Researcher: The target is the sulfur carrier protein ThiS from Bacteroidota: MTVNVNNQTKSIVDNSTLKALLEQLNLSADGIAIAINNEIIVKGKWGQTQIHNNDHITIIQATQGG

The starting antibody Fv, numbered sequentially along its heavy (HC) and light (LC) chains, is: VH: EVQLVESGGGLVQPGGSLRLSCAASGFTVSTKDMHWVRQAPGKGLEWVAYILPFAGITYYADSVKGRFTISADTSKNTAYLQMNSLRAEDTAVYYCAREGFSIEDDYVALDYWGQGTLVTVSS VL: DIQMTQSPSSLSASVGDRVTITCRASQSISSELAWYQQKPGKAPKLLIYSASSLQSGVPSRFSGSRSGTDFTLTISSLQPEDFATYYCQQSYGESWTFGQGTKVEIK

Folding the sequences together gives this model.
């Protein structure tokens, strides 16, 4: 299935959870906030949150350059 | 080597304000969710608030919503709790705590805690 | 808010006893539950995360388990340093909540 991640089209495995997507993208766990269709998904729900075709996913990552 | 040091507690009258600080060392505050948890004398733990500093995302317990504000200054590696309109029931030891997180291990928990700072709200 | 009902509120036990403490969640929280130990005058210490995973440096006599919305902390053979208050805490929701605590006292 296809989703939009930070305005880029991505192909992902059907029936993926948000956790599975983050693992596929090989992202650091530290300093990440996630929204799906403009709704923040808290970390406790990532393993249970299903991704649907054409979802708009926003990933916000911290920088270390403080 | 991770350390959290709270400060700013003290005696304040009802309706007053107080700002607590949580100075962090051994990690960068901007990369971690930071929490405040309080414990009234002789009582259990009550979660108060958390912040994800780099995104400005905050959540509050219903008991403090509208009166307390959690914030962070990443240049000082410090989290804050601004407490306004204080009530007697806000009397507690206030702990700051760091959230540990790992996607692979499903690790979401408060892995490092400060020593606590006492806030007393009394006339 | 997700309510965490912890029981018992206190218990008395002897060194060497097997101790069991339970928490029940008011809704499904997956495995997003932690257990903490607190000694008087000290900050809480993380024991168990993700319902059953042992935090580094915590003795193996501590274990956690889940059955649906019921969560259990077990101390297989109580030691003198284990007399403390224990709290469960859910991290599933937007608001986090603790159980009310279980005080474990020497008999």
């Amino acid at each position: 299935m296809t989703v939009n991640v930070n305005n880029q089209t991505k192909s992902i495995v059907d029936n993926s959870t948000l956790k599975a997507l983050l693992e596929q993208l090989n992202l650091s766990a530290d300093g990440i906030a996630i929204a799906i269709n403009n709704e923040i998904i808290v970390k406790g729900k990532w393993g249970q949150t299903q991704i649907h075709n054409n979802d708009h996913i926003t990933i916000i990552q911290a920088t270390q350059g403080g | 080597e991770v350390q959290l040091v709270e400060s700013g507690g003290g005696l304040v009258q009802p309706g007053g304000s107080l700002r607590l600080s949580c100075a962090a060392s051994g990690f960068t505050v901007s990369t971690k969710d930071m929490h405040w948890v309080r414990q009234a004398p002789g009582k259990g733990l009550e979660w108060v608030a958390y912040i994800l500093p780099f995104a400005g995302i905050t959540y509050y317990a219903d008991s403090v919503k509208g009166r307390f504000t959690i914030s962070a200054d990443t240049s000082k590696n410090t989290a804050y709790l601004q407490m306004n309109s204080l009530r007697a029931e806000d009397t507690a030891v206030y702990y700051c705590a760091r959230e540990g997180f790992s996607i692979e291990d499903d690790y979401v928990a408060l892995d490092y805690w400060g020593q606590g700072t006492l806030v007393t709200v009394s006339s | 808010d997700i309510q965490m009902t912890q029981s018992p509120s206190s218990l008395s036990a002897s060194v060497g006893d097997r101790v069991t403490i339970t928490c029940r969640a008011s809704q499904s929280i997956s495995s997003e539950l932690a257990w903490y130990q607190q000694k008087p005058g000290k900050a809480p210490k993380l024991l168990i995360y993700s319902a059953s995973s042992l935090q580094s440096g915590v003795p193996s006599r501590f274990s956690g388990s889940r059955s649906g919305t019921d969560f259990t902390l077990t101390i297989s053979s109580l030691q003198p340093e284990d007399f403390a208050t224990y709290y469960c805490q859910q991290s599933y929701g937007e608001s986090w909540t603790f159980g009310q605590g279980t005080k474990v006292e020497i008999k």

Modeller: Every structure and binding effect we discuss is computed rather than measured.

Researcher: I'm worried HC S30R, HC T31G and LC E32Y together might wreck binding. Should I be?

Modeller: Yes, binding is predicted to worsen, so the starting design remains the parent sequence. HC Arg30 hydrogen-bonds to the backbone of target Ala62, which serine only grazes. HC Gly31 keeps the backbone hydrogen bond to target Gly31, and LC Tyr32 rests on target Gly44 as glutamate does. These contacts don't explain the drop.

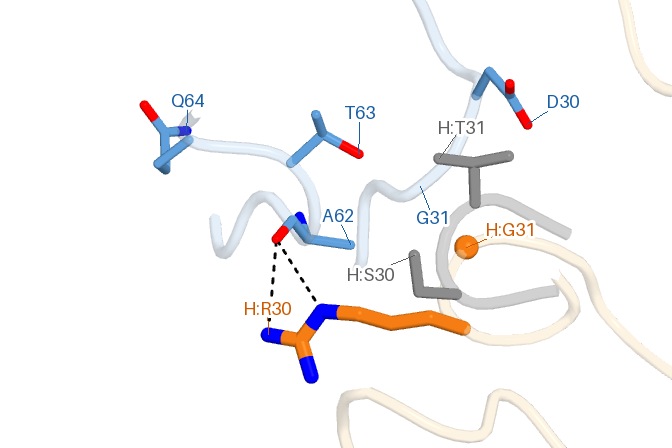
HC T31G and S30R by target Asp30, Gly31, Ala62 and Thr63, with old side chains gray, new ones orange and target residues blue. In every panel, a dashed line is a polar contact in that particular model; the text goes by what most predictions agree on, which may be fewer bonds.

Researcher: Does HC S30R alone compromise binding relative to the parent sequence?

Modeller: No, it's a predicted improvement, and it carries forward. Arginine brushes target Thr63 as well as Ala62, and neighbouring HC Thr31 settles against Ala62. Its longer reach may suit this loop, and the previous loss probably comes from one or both accompanying swaps.

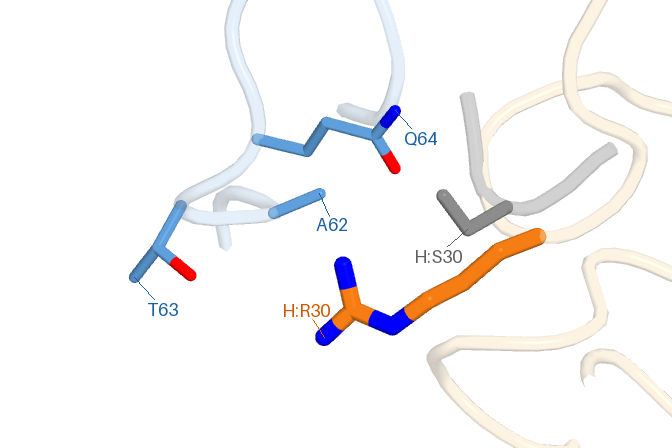
HC S30R by target Ala62, Thr63 and Gln64.

Researcher: Consider HC E104K with LC E32I. Does the pair raise, lower or preserve binding?

Modeller: It raises predicted binding, and both join the parent sequence. HC Glu104 lies near target Glu23, so lysine, which lightly touches Glu23 and Lys19, may relieve repulsion between the acids. LC Ile32 makes less contact with target Gly44 than glutamate does, and HC Thr31 shifts its packing from target Ala62 to Gly31. Neither swap can take sole credit.

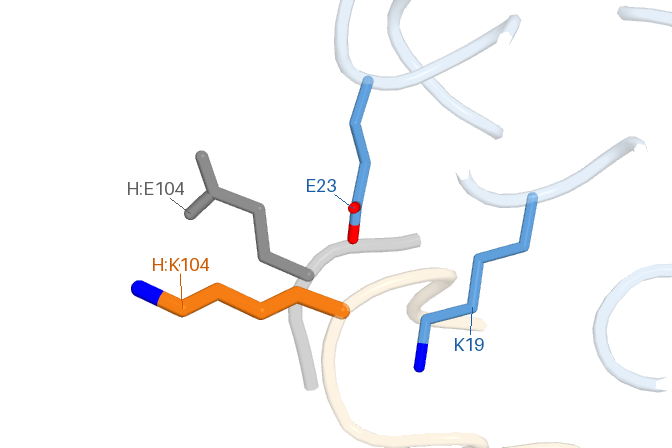
HC E104K by target Lys19 and Glu23.

Researcher: Evaluate LC G93N against the parent sequence.

Modeller: It's predicted to roughly match it, and isn't kept. Asparagine, like glycine, only skims target Val42 and Lys45, while LC Glu94 stops packing on Val42. The added side chain seems to contribute little.

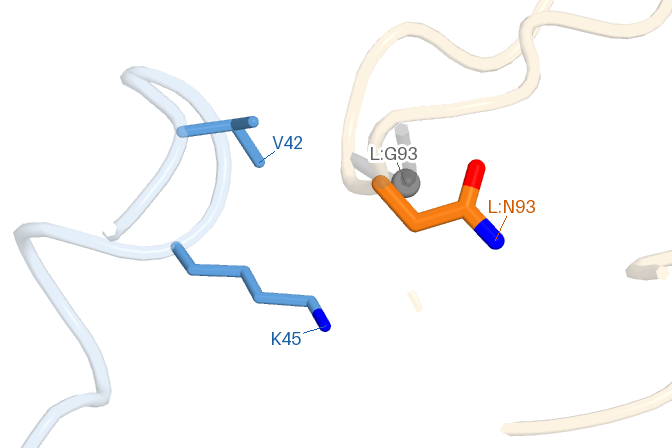
LC G93N by target Val42 and Lys45.

Researcher: Is it true that HC F54V, HC I103Q and LC S30T would leave binding unaffected?

Modeller: No, modelled binding drops, so the parent sequence stands. HC Phe54 spreads over target Gly31, Ile32, Ile60, Gln61 and Ala62, whereas valine reaches only Gln61 and Ala62. HC Ile103 packs against target Lys19, Leu22 and Trp46, with a backbone hydrogen bond to Lys19, but glutamine finds no stable contact. LC Thr30 still lies against target Gln48 without serine's hydrogen bond. Lost hydrophobic packing is a likely cause, despite new contacts from HC Leu52 and Glu99, though this step can't separate the swaps.

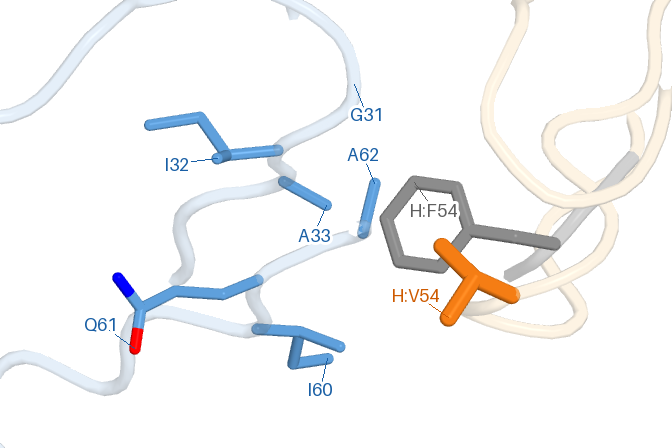
HC F54V by target Gly31, Ile32, Ile60, Gln61 and Ala62.

Researcher: Characterise the effect of HC P53A with LC S31T.

Modeller: Neutral: predicted binding is essentially unaltered, and the pair is set aside. Neither position holds a steady target contact before or after, which may be why. HC Ile103 picks up packing on target Glu23 without evident benefit.

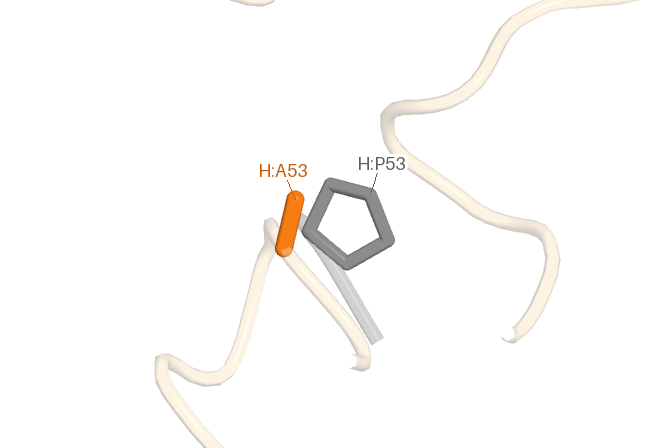
HC P53A, with no target residue near enough to draw.

Researcher: I'm worried HC Y59F might wreck binding. Should I be?

Modeller: No, it seems to leave predicted binding alone, and tyrosine stays. Both rings sit on target Val42, and phenylalanine also reaches Ile40. The hydroxyl looks dispensable on this hydrophobic patch.

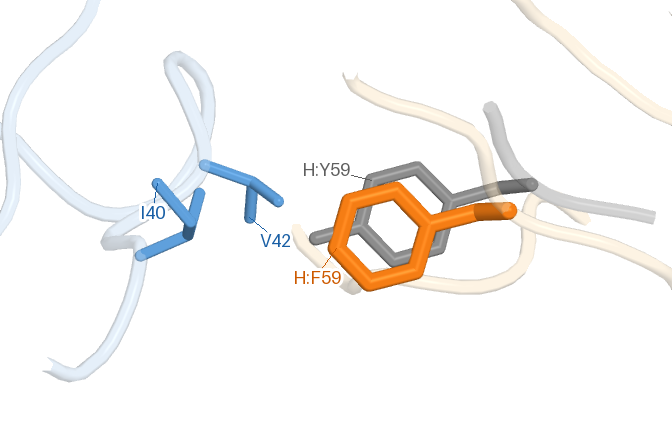
HC Y59F by target Ile40 and Val42.

Researcher: Does LC I32F compromise binding?

Modeller: Yes, it's predicted to, so isoleucine stays. Phenylalanine presses on target Gly44, which isoleucine only grazes, but LC Ser30 loses its hydrogen bond and packing with target Gln48, and HC Thr31 its packing on target Gly31. A ring may be too bulky against this helix, which would also fit the earlier loss involving tyrosine here.

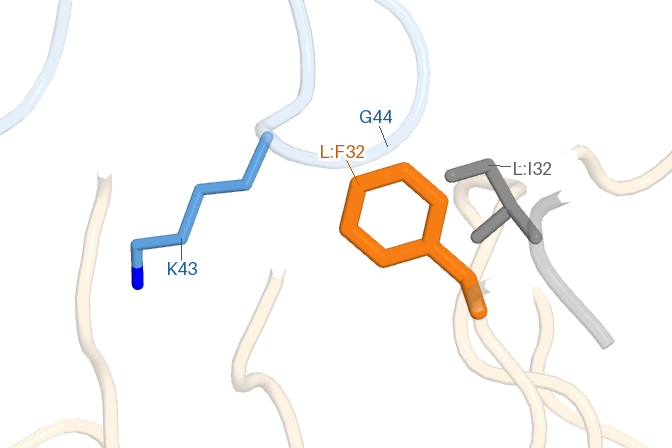
LC I32F by target Lys43 and Gly44.

Researcher: Consider LC S91R. Does it raise, lower or preserve binding?

Modeller: It lowers computed binding and is dropped. Both residues make only glancing contact with target Gly44, so contacts don't account for it. A large positive side chain near target Lys43 and Lys45 might be unwelcome.

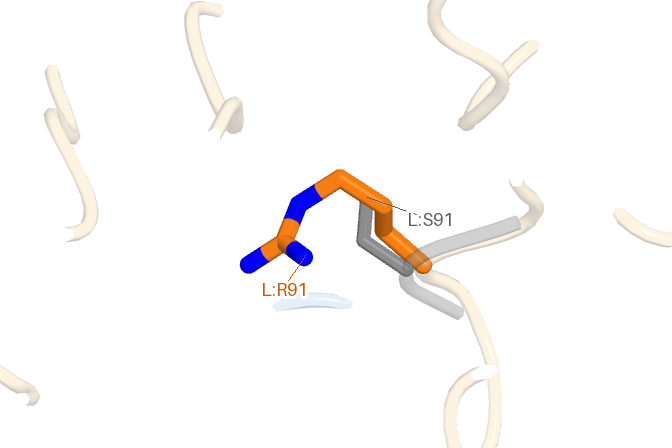
LC S91R, with no target residue near enough to draw.

Researcher: Evaluate HC T28S, HC P53A and LC G93N together.

Modeller: They're expected to outperform the parent sequence, and all three carry forward. Neither HC position has a steady target contact before or after, and LC Asn93 skims target Val42 and Lys45 as glycine does. Elsewhere, LC Tyr92 gains a backbone hydrogen bond with target Lys45, HC Lys32 packs against target Asp30, and HC Ile103 trades packing on target Lys19 and Leu22 for Glu23. Since HC P53A and LC G93N appear in neutral steps earlier, the gain may reflect HC T28S or a combined adjustment of the loops.

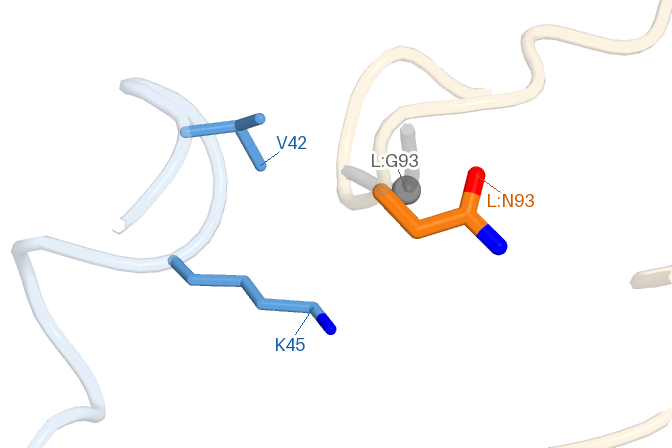
LC G93N by target Val42 and Lys45.

Researcher: Is it true that HC F54Y with HC F101Y would leave binding unaffected?

Modeller: No, predicted binding falls, and both phenylalanines stay. HC Tyr54 hydrogen-bonds to target Lys43 and the Ile32 backbone and reaches Ala33, but leaves Ile60 and Gln61. HC Tyr101 keeps target Ala29 and Lys43 but loses Trp46. The hydroxyls may displace the rings, costing more in packing than the hydrogen bonds return, although either swap could be responsible.

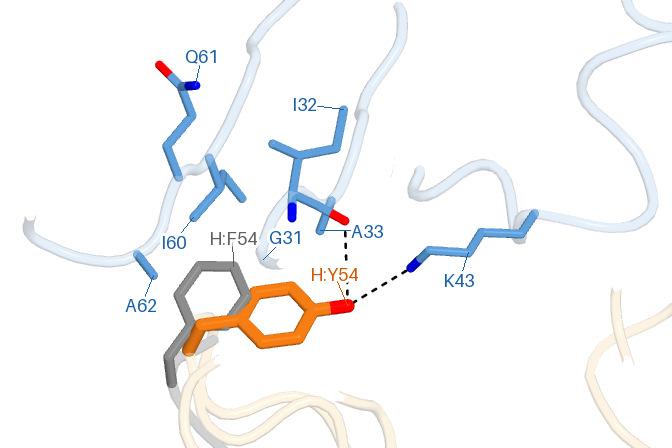
HC F54Y by target Ile32, Ala33, Lys43, Ile60 and Gln61.

Researcher: Characterise the effect of LC S30F.

Modeller: Neutral: modelled binding is about the same, so serine remains. Phenylalanine keeps the packing on target Gln48 without the hydrogen bond. LC Tyr92 loses target Gln48 and its backbone bond to Lys45, and LC Ile32 comes off target Gly44. The contacts don't show why these losses are tolerated.

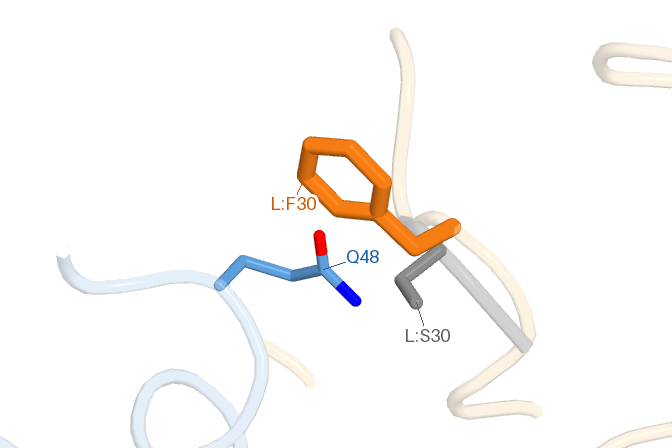
LC S30F by target Gln48.

Researcher: I'm worried HC E99Y might wreck binding. Should I be?

Modeller: No, binding is expected to hold steady, and the parent sequence is unchanged. HC Glu99 forms a salt bridge with target Lys43 in the starting design but hardly reaches it now, and tyrosine makes no lasting contact. There seems little to lose, perhaps because HC Asp33 already pairs with that lysine.

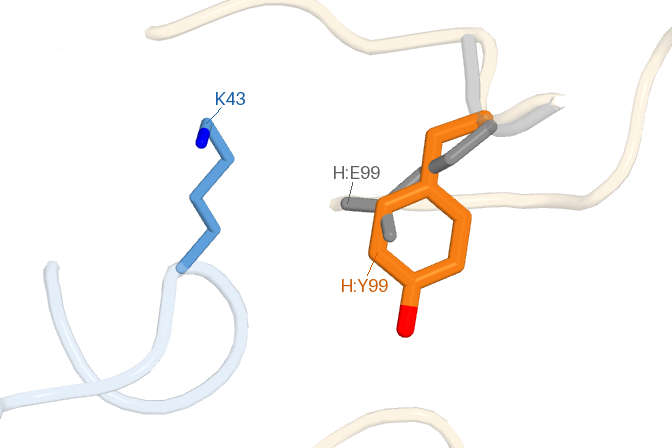
HC E99Y by target Lys43.

Researcher: Does HC F101M with LC S30L compromise binding?

Modeller: Yes, predicted binding suffers, and neither is kept. HC Phe101 lies against target Ala29, Lys43 and Trp46, while methionine merely brushes Ala29 and Asp30. LC Leu30 packs on target Gln48 without serine's hydrogen bond, and HC Lys104 loses its backbone hydrogen bond to target Lys19. Since LC position 30 tolerates phenylalanine, losing the flat HC ring is the likelier cause, though it isn't isolated.

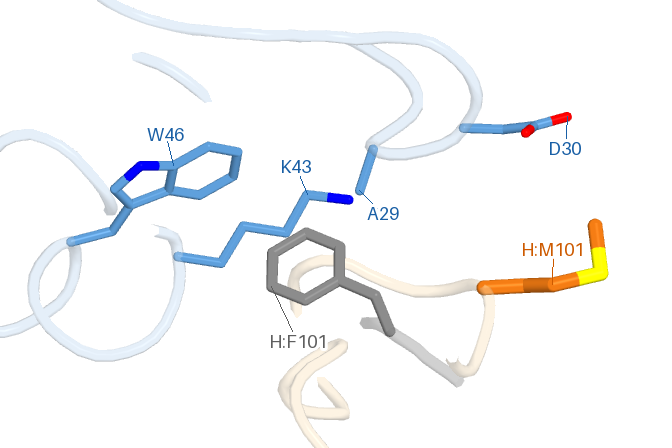
HC F101M by target Ala29, Asp30, Lys43 and Trp46.

Researcher: Consider HC T31V, HC D33R and LC S91Q. Do they raise, lower or preserve binding?

Modeller: They lower predicted binding sharply and are discarded. In the parent sequence, HC Thr31 packs on target Gly31 and shares a backbone hydrogen bond with it, HC Asp33 forms a salt bridge with target Lys43, and LC Ser91 grazes target Gly44. The variant can't be placed reliably, so its contacts are unknown. Reversing the charge facing Lys43 is a plausible cause, but the other swaps may contribute.

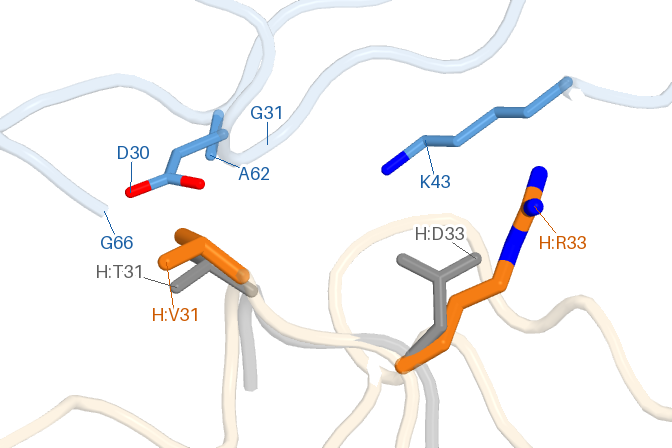
HC T31V and D33R by target Asp30, Gly31, Lys43 and Ala62.

Researcher: Which design is best overall?

Modeller: The one carrying HC T28S, S30R, P53A and E104K with LC I32 in place of Glu32 and G93N. Its predicted binding is far better than the starting design's, and its interface is confidently modelled: VH: EVQLVESGGGLVQPGGSLRLSCAASGFSVRTKDMHWVRQAPGKGLEWVAYILAFAGITYYADSVKGRFTISADTSKNTAYLQMNSLRAEDTAVYYCAREGFSIKDDYVALDYWGQGTLVTVSS VL: DIQMTQSPSSLSASVGDRVTITCRASQSISSILAWYQQKPGKAPKLLIYSASSLQSGVPSRFSGSRSGTDFTLTISSLQPEDFATYYCQQSYNESWTFGQGTKVEIK

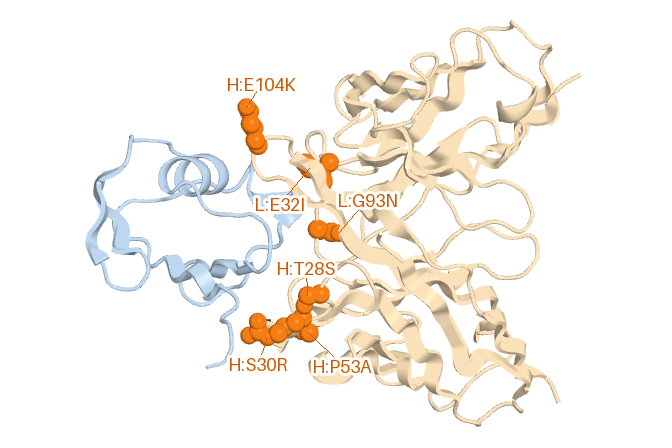
The final complex, with the target pale blue, the binder pale orange and side chains that differ from the start as orange spheres.

Researcher: What does this target want from a binder?

Modeller: The predictions favour hydrophobic HC side chains: Phe54 on target Ile32, Ile60 and Gln61, Phe101 and Ile103 around target Ala29 and Trp46, and Ile57 with either tyrosine or phenylalanine at 59 over target Ile40 and Val42.

The favoured design also matches charges, pairing HC Lys32, Asp33 and Asp106 with target Asp30, Lys43 and Lys19 respectively, and LC Glu94 with target Lys45. HC Thr31 and LC Tyr92 bond to the target's backbone, as does HC Arg30 at target Thr63, and that arginine is the only swap predicted to help alone. HC Lys104 and LC Ile32 are favoured as a pair, while HC 99 and LC 30 tolerate some change.

The predictions argue against phenylalanine at LC 32 and arginine at LC 91. Less certainly, because those swaps come in groups, they disfavour shrinking or hydroxylating HC Phe54 and Phe101, making HC 103 polar, and putting a positive charge at HC 33.